Researcher: The target is the recombination regulator RecX from Betaproteobacteria, possibly one domain of it: MSALRDKLLNLLARREYSRAELWQRLVRETTGEVEQQQLAALLDDYQARGWLSDRRFAQAWVNSHLRRHGSLRLRQDLAQRGVSREDIAEALAELPDELSRAREVWQRKFGQLPQDQKEYAKQMRFLASRGFAFDIAQQVLKPPRE

The starting antibody Fv, numbered sequentially along each chain, is: VH: DVQLQESGPSLVKPSQTLSLTCSVTGDSITSGFWSWIRKFPGNRLEYMGYVLDIDGGEYNPSLKSRISITRDTSKNQYYLDLNSVTTEDTATYYCANSSYFYWGQGTLVTVSA VL: DIVLTQSPATLSVTPGNSVSLSCRASQSVDDELHWYQQKSHESPRLLIKFASTLESGIPSRFSGSGSGTDFTLSINSVETEDFGMYFCQQDDDWPLTFGGGTKLEIK

This is the structural model for those sequences.
Amino acid sequence: MSALRDKLLNLLARREYSRAELWQRLVRETTGEVEQQQLAALLDDYQARGWLSDRRFAQAWVNSHLRRHGSLRLRQDLAQRGVSREDIAEALAELPDELSRAREVWQRKFGQLPQDQKEYAKQMRFLASRGFAFDIAQQVLKPPRE
Amino acid sequence: DVQLQESGPSLVKPSQTLSLTCSVTGDSITSGFWSWIRKFPGNRLEYMGYVLDIDGGEYNPSLKSRISITRDTSKNQYYLDLNSVTTEDTATYYCANSSYFYWGQGTLVTVSA
Amino acid sequence: DIVLTQSPATLSVTPGNSVSLSCRASQSVDDELHWYQQKSHESPRLLIKFASTLESGIPSRFSGSGSGTDFTLSINSVETEDFGMYFCQQDDDWPLTFGGGTKLEIK
Repeated sequence: MSALRDKLLNLLARREYSRAELWQRLVRETTGEVEQQQLAALLDDYQARGWLSDRRFAQAWVNSHLRRHGSLRLRQDLAQRGVSREDIAEALAELPDELSRAREVWQRKFGQLPQDQKEYAKQMRFLASRGFAFDIAQQVLKPPRE
Repeated sequence: DVQLQESGPSLVKPSQTLSLTCSVTGDSITSGFWSWIRKFPGNRLEYMGYVLDIDGGEYNPSLKSRISITRDTSKNQYYLDLNSVTTEDTATYYCANSSYFYWGQGTLVTVSA
Repeated sequence: DIVLTQSPATLSVTPGNSVSLSCRASQSVDDELHWYQQKSHESPRLLIKFASTLESGIPSRFSGSGSGTDFTLSINSVETEDFGMYFCQQDDDWPLTFGGGTKLEIK
């Protein structure tokens, strides 16, 4: 347990983690069910003290990825790391305009609007895979006339 | 939680049309890239084609006269039709969403007399 | 068509050791290169997208590098569940294509 506690403190000193991330990383070093229960209690204690926070983890994640990924990707990433729907929604509520972020990502990668169906599909695949919604990607690639 | 599930025959005779259905839950097929991919014996993977919104999409040139990918948004399903099959079309067929990298579990289709 | 050449075709490794798998494209695909793992009787599982972005839920012992024509998947300290087939896939030009695969097996 003291080795697990030291490792936990070292990880948290470097960056924010979700509870689920720490569980996944540390549970492999436990032996048996008793030690796993002790790890769970340790994580609960750190949450109660505010040293471990899914809310802070979600904000840090969004801040470090918002220039490369759309909201759908950010939501998926946070959910897979065990962040609650409420904390995800809160973290995403502060995002800058989604269309503006999509245009910035598009500008860095392509910079030229698609000239045929083949290029349109390629650029759509890229924006969608970065987590931008279809309607947002569509506005980037086929901007409406005035 | 998105899931894709292939369904259709496991055995088809040469010269017939292979028809498969992909049932999608957890997301709408009205937008995005909805694809068919197959894996031959010997572990070779082939991207067969996709549909995008409206009737937009692309088919692999190796299949383009034989393949059709269509969808029914009211059932949230999309389909593969591969005409005039031969034993060389024996493969495991996967439906997939290529934008978000979701895959179905795959269905083995054997083409045999 | 863009041809992806994977090497080696088979790689035998003792669990705990590290390995690198190669994927070489016949023309530049920029960073539009993805890595999949496939175990027997399972669907392909995405590991790395866009050459180096680790997919959610994939262990950090997996990493990807490269751009243009030369790409590498690295597995640090291979575990027994890592054995199976590995495929690269390019998403730069139509038709989208896969490499021939590398089989990772226990030594």

Modeller: Every structure and binding outcome here is predicted, not measured.

Researcher: The first trial is H:Gly56Val in CDR-H2, with H: and L: marking the antibody's chains and target residues unprefixed. The glycine's contacts are unknown, since the starting design has no reliable pose. Does binding improve?

Modeller: No, predicted binding is on a par. The pose remains uncertain, and glycine stays.

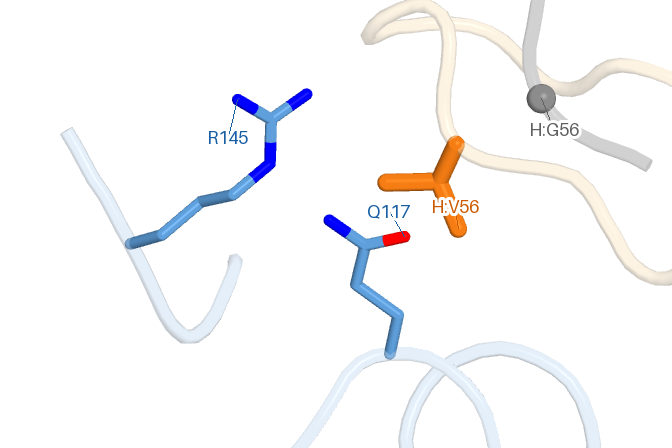
H:Gly56Val with Gln117 and Arg145, showing the old residue in gray, the new in orange and the target's in blue. Here and below, any dashes link polar atoms that lie close in one sampled model; a bond that most other predictions lack is treated as absent in the text.

Researcher: What happens with H:Phe33Ile in CDR-H1, where the phenylalanine's contacts are also unknown?

Modeller: Binding probably improves greatly. A defined pose appears, with isoleucine against Arg125 and Ala128. The smaller side chain may fit against this helix where the ring cannot. This becomes the best design so far.

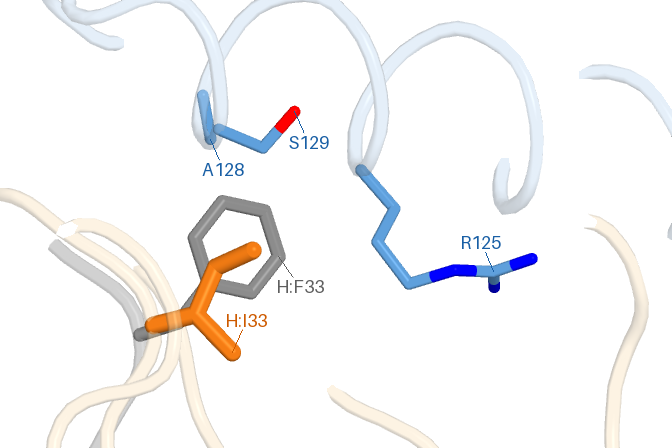
H:Phe33Ile with Arg125, Ala128 and Ser129, the old binder overlaid on the new pose.

Researcher: Next come H:Ser99Gln, H:Tyr100Trp and L:Thr53Glu. In CDR-H3, the serine grazes Arg73, Ala128 and Ser129, and the tyrosine rests on Arg73 and Gln76. The CDR-L2 threonine has no stable partner. Does this variant lose affinity?

Modeller: No, it gains predicted affinity, and all three are kept. Glutamine hydrogen-bonds to the Ala128 backbone, the broader tryptophan also reaches Leu72, and glutamate forms a salt bridge with Arg73. Any of these could contribute.

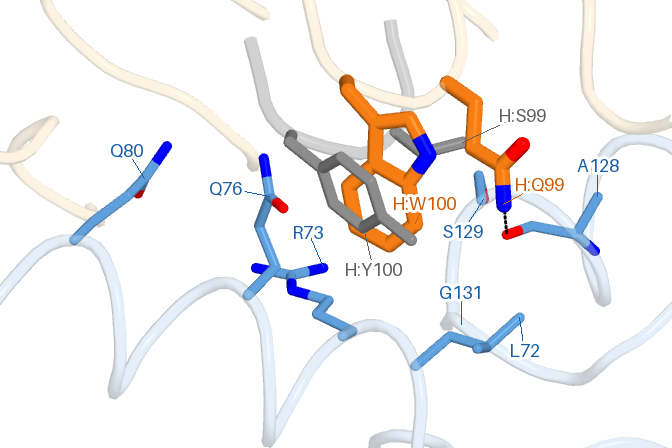
H:Tyr100Trp and H:Ser99Gln with Leu72, Arg73, Gln76 and Ala128.

Researcher: Evaluate H:Trp100Gln with L:Asp30Tyr, replacing that tryptophan and a CDR-L1 aspartate paired with Lys109: better, worse or equivalent?

Modeller: A far worse binder in the prediction, with no dependable pose. Losing both a large packing surface and a salt bridge is the likely cause.

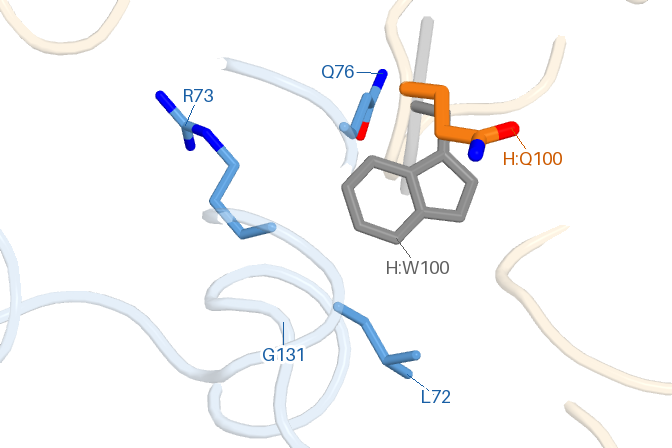
H:Trp100Gln with Leu72, Arg73 and Gln76.

Researcher: Would H:Gly32Phe with H:Trp100Met make the binder better? The CDR-H1 glycine brushes Phe134, while the tryptophan covers Leu72, Arg73 and Gln76.

Modeller: Probably not; it looks far worse. The pose shifts, and neither new residue holds a contact. Both trials removing the tryptophan suggest that its ring anchors the interface, though neither isolates it.

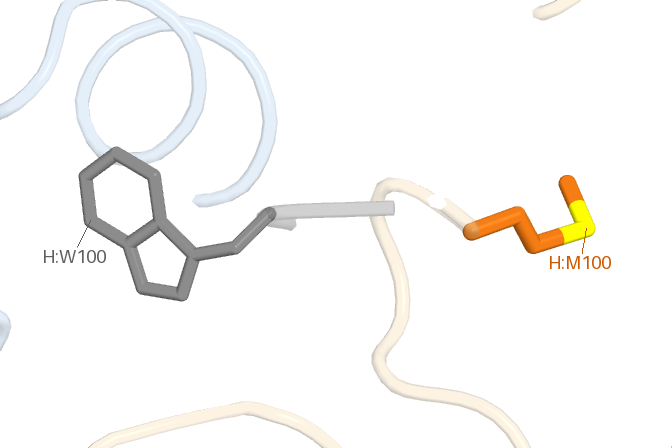
H:Trp100Met, with the old binder overlaid on the new pose.

Researcher: L:Glu32 in CDR-L1 lies against Phe126 and pairs with Arg130. In CDR-L3, L:Asp93 skims Lys122 and Arg125, and L:Leu96 skims Arg125. Do L:Glu32Leu, L:Asp93Pro and L:Leu96Pro improve on the best design so far?

Modeller: No, predicted binding declines. Leucine keeps Phe126 but loses the salt bridge, L:Pro93 has no lasting contact, and L:Pro96 only grazes Arg125. Removing two acids probably suits this basic surface poorly, and the prolines may strain the loop.

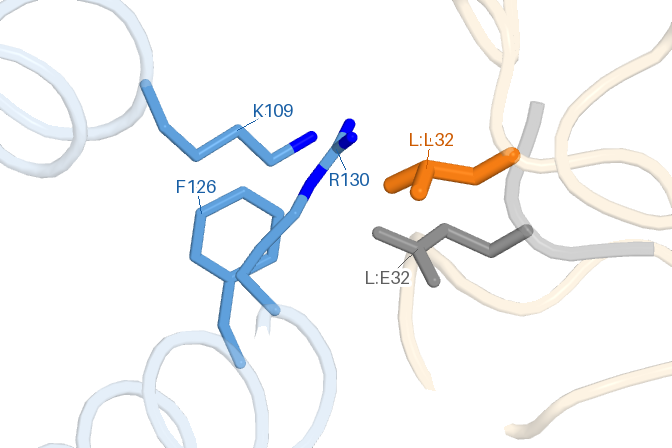
L:Glu32Leu with Lys109, Phe126 and Arg130.

Researcher: What happens with H:Asp55Thr and H:Gly56Val? Neither existing CDR-H2 residue contacts the target consistently.

Modeller: Binding probably improves, and both carry forward. Threonine lightly touches Gln117 and Phe134, while valine settles against Tyr120 and Ala121. Valine made no apparent difference in the first trial, so its hydrophobic packing may help only once a pose is established, or the threonine may be responsible.

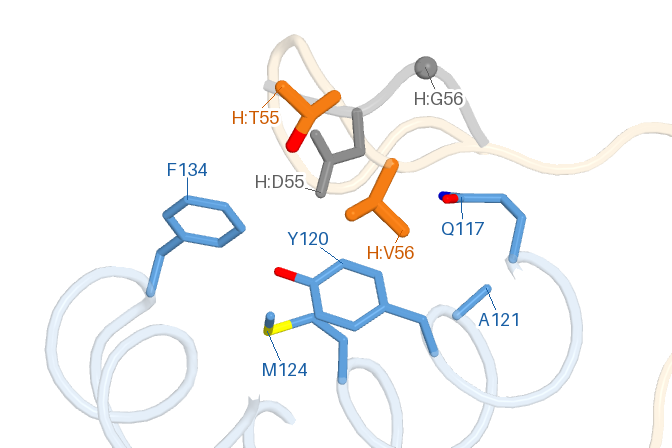
H:Gly56Val and H:Asp55Thr with Gln117, Tyr120, Ala121 and Phe134.

Researcher: Does a variant with H:Asp53Thr, L:Leu54Asn and L:Asp92His lose affinity? The CDR-H2 aspartate rests on Phe134, the CDR-L2 leucine brushes Arg81, and the CDR-L3 aspartate pairs with Lys109.

Modeller: No, predicted affinity is preserved, though the mutations are not kept. Threonine retains Phe134, the asparagine's backbone hydrogen-bonds to Arg81, and histidine hydrogen-bonds to Lys109. The new bonds may offset the lost charge pairing.

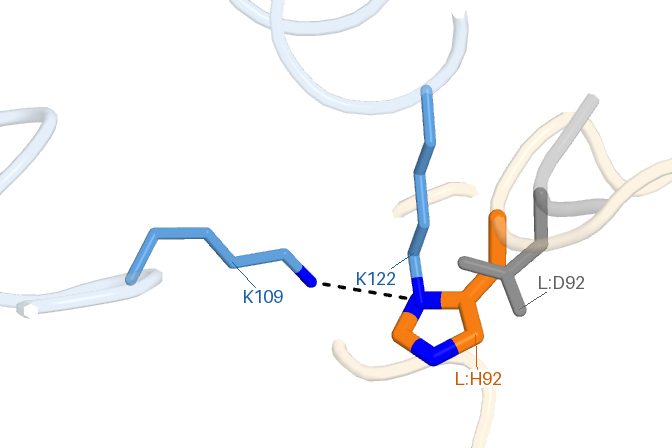
L:Asp92His with Lys109 and Lys122.

Researcher: Evaluate L:Asp92Glu with L:Leu96Trp, changing that Lys109 partner and the leucine grazing Arg125: better, worse or equivalent?

Modeller: A worse binder, as modelled. Glutamate keeps the salt bridge and tryptophan presses against Arg125, but H:Ile33 loses Ala128 and H:Glu58 loses Ala121. The added bulk may disturb the heavy chain's packing.

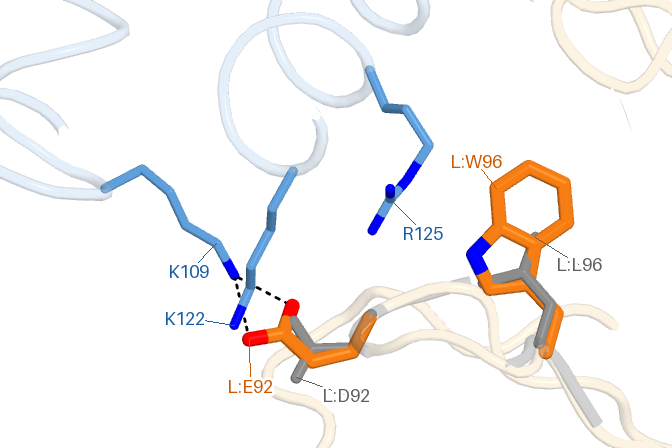
L:Asp92Glu and L:Leu96Trp with Lys109, Lys122 and Arg125.

Researcher: Would L:Leu54Phe with L:Leu96Glu make the binder better? These leucines just reach Arg81 and Arg125, respectively.

Modeller: Probably not; it looks worse. The phenylalanine's backbone hydrogen-bonds to Arg81, and glutamate pairs with Arg125. However, Arg125 loses its hydrogen bond with H:Tyr50 and its salt bridge with H:Glu58, so the new acid may compete with existing partners.

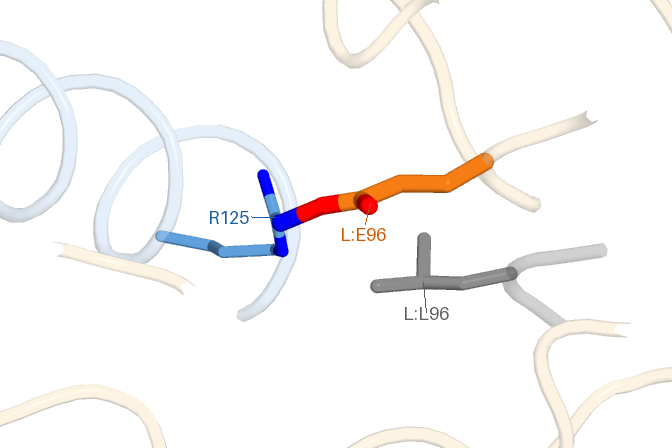
L:Leu96Glu with Arg125.

Researcher: H:Ile29Val in CDR-H1 and L:Ser52Asp in CDR-L2 replace residues without stable target contacts. Does binding improve over the best design so far?

Modeller: Yes, predicted binding improves, and both are kept. Valine still has no steady partner, but the new aspartate and L:Asp31 both pair with Arg68, while L:Glu53 releases Arg73. Better charge matching around Arg68 is plausible, although an indirect effect of valine remains possible.

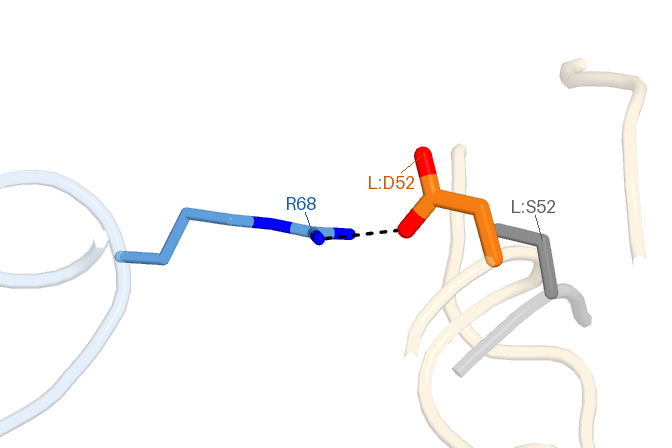
L:Ser52Asp with Arg68.

Researcher: What happens with H:Phe101Tyr, L:Phe50Asn and L:Trp94Tyr? H:Phe101 in CDR-H3 grazes Arg73, and L:Trp94 in CDR-L3 grazes Arg125. L:Phe50 in CDR-L2 nestles among His69, Arg73 and Arg130, its backbone hydrogen-bonded to Arg68.

Modeller: Binding probably deteriorates. H:Tyr101 holds no contact, L:Tyr94 brushes Lys118, and asparagine only skims Arg73 and Arg130. Losing the L:Phe50 ring seems the likeliest cause, but it is not tested alone.

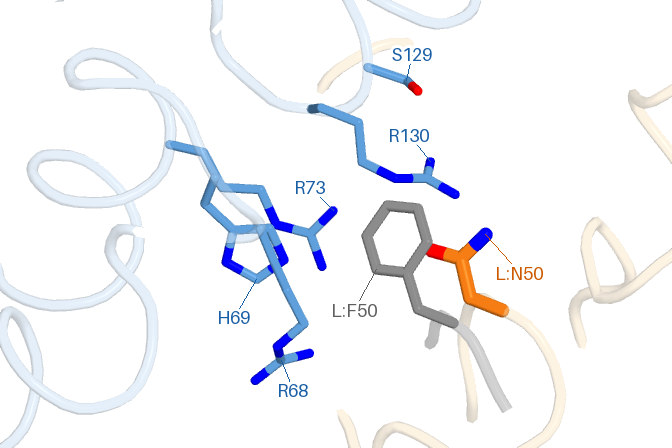
L:Phe50Asn with Arg68, His69, Arg73 and Arg130.

Researcher: Do L:Asp91Ser and L:Asp93Glu cost affinity? These CDR-L3 aspartates currently form salt bridges with Arg125 and Lys122, respectively.

Modeller: No, computed affinity is preserved, and the design stays as it is. Glutamate keeps the Lys122 bridge, while serine scarcely reaches Arg125, whose heavy-chain partners may suffice.

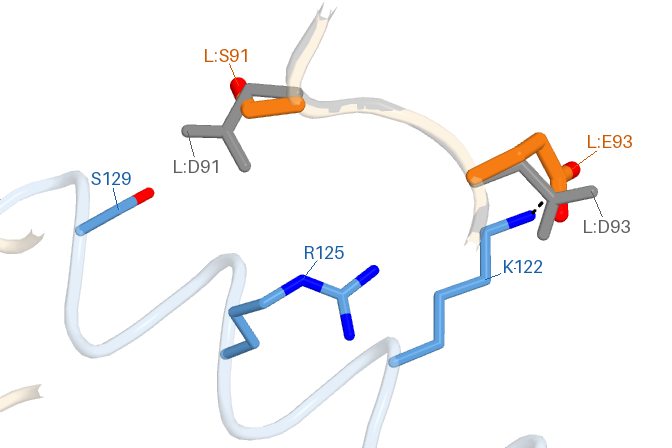
L:Asp93Glu and L:Asp91Ser with Lys122, Arg125 and Ser129.

Researcher: Would H:Tyr50Gln with L:Phe50Tyr make the binder better? The CDR-H2 tyrosine lies against Arg125 and hydrogen-bonds to it, while the phenylalanine contacts Arg68, His69, Arg73 and Arg130.

Modeller: Probably not; it looks worse. Glutamine only brushes Arg125, and the new tyrosine keeps Arg73 and Arg130 but loses Arg68 and His69. Either the missing heavy-chain ring or the added light-chain hydroxyl could be responsible.

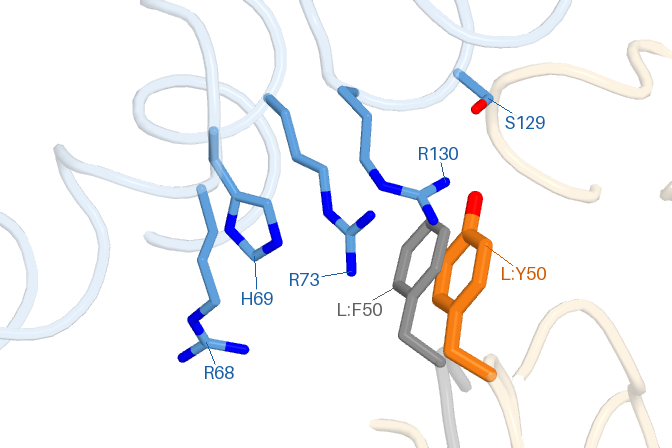
L:Phe50Tyr with Arg68, His69, Arg73 and Arg130.

Researcher: Which design is best overall?

Modeller: The one carrying H:Ile29Val, H:Phe33Ile, H:Asp55Thr, H:Gly56Val, H:Ser99Gln, H:Tyr100Trp, L:Ser52Asp and L:Thr53Glu. It has a confidently modelled interface and is predicted to bind far better than the start: VH: DVQLQESGPSLVKPSQTLSLTCSVTGDSVTSGIWSWIRKFPGNRLEYMGYVLDITVGEYNPSLKSRISITRDTSKNQYYLDLNSVTTEDTATYYCANSQWFYWGQGTLVTVSA VL: DIVLTQSPATLSVTPGNSVSLSCRASQSVDDELHWYQQKSHESPRLLIKFADELESGIPSRFSGSGSGTDFTLSINSVETEDFGMYFCQQDDDWPLTFGGGTKLEIK

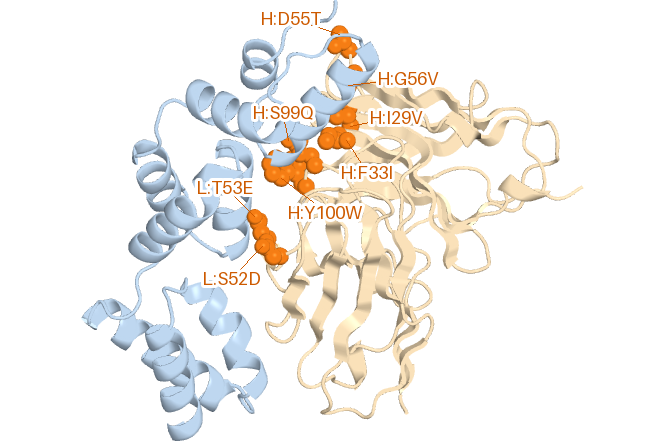
The final complex, with the target pale blue, the binder pale orange and the mutated side chains as orange spheres.

Researcher: What does this target want from a binder?

Modeller: The predictions favor hydrophobic packing surrounded by acids. The clearest evidence is for isoleucine over phenylalanine at H:33, beside Ala128. Grouped mutations support a small hydrophobic residue at H:56, a hydrogen-bonding glutamine at H:99, tryptophan at H:100, tyrosine at H:50 and phenylalanine at L:50. Acids at L:30 to L:32, L:52 and L:53 complement Lys109, Arg130 and Arg68.

The predictions argue against removing those aromatic rings, putting prolines in CDR-L3, or placing bulk or an acid at L:96. Arg125 already has partners in H:Tyr50 and H:Glu58, and a new contact there may cost more than it adds.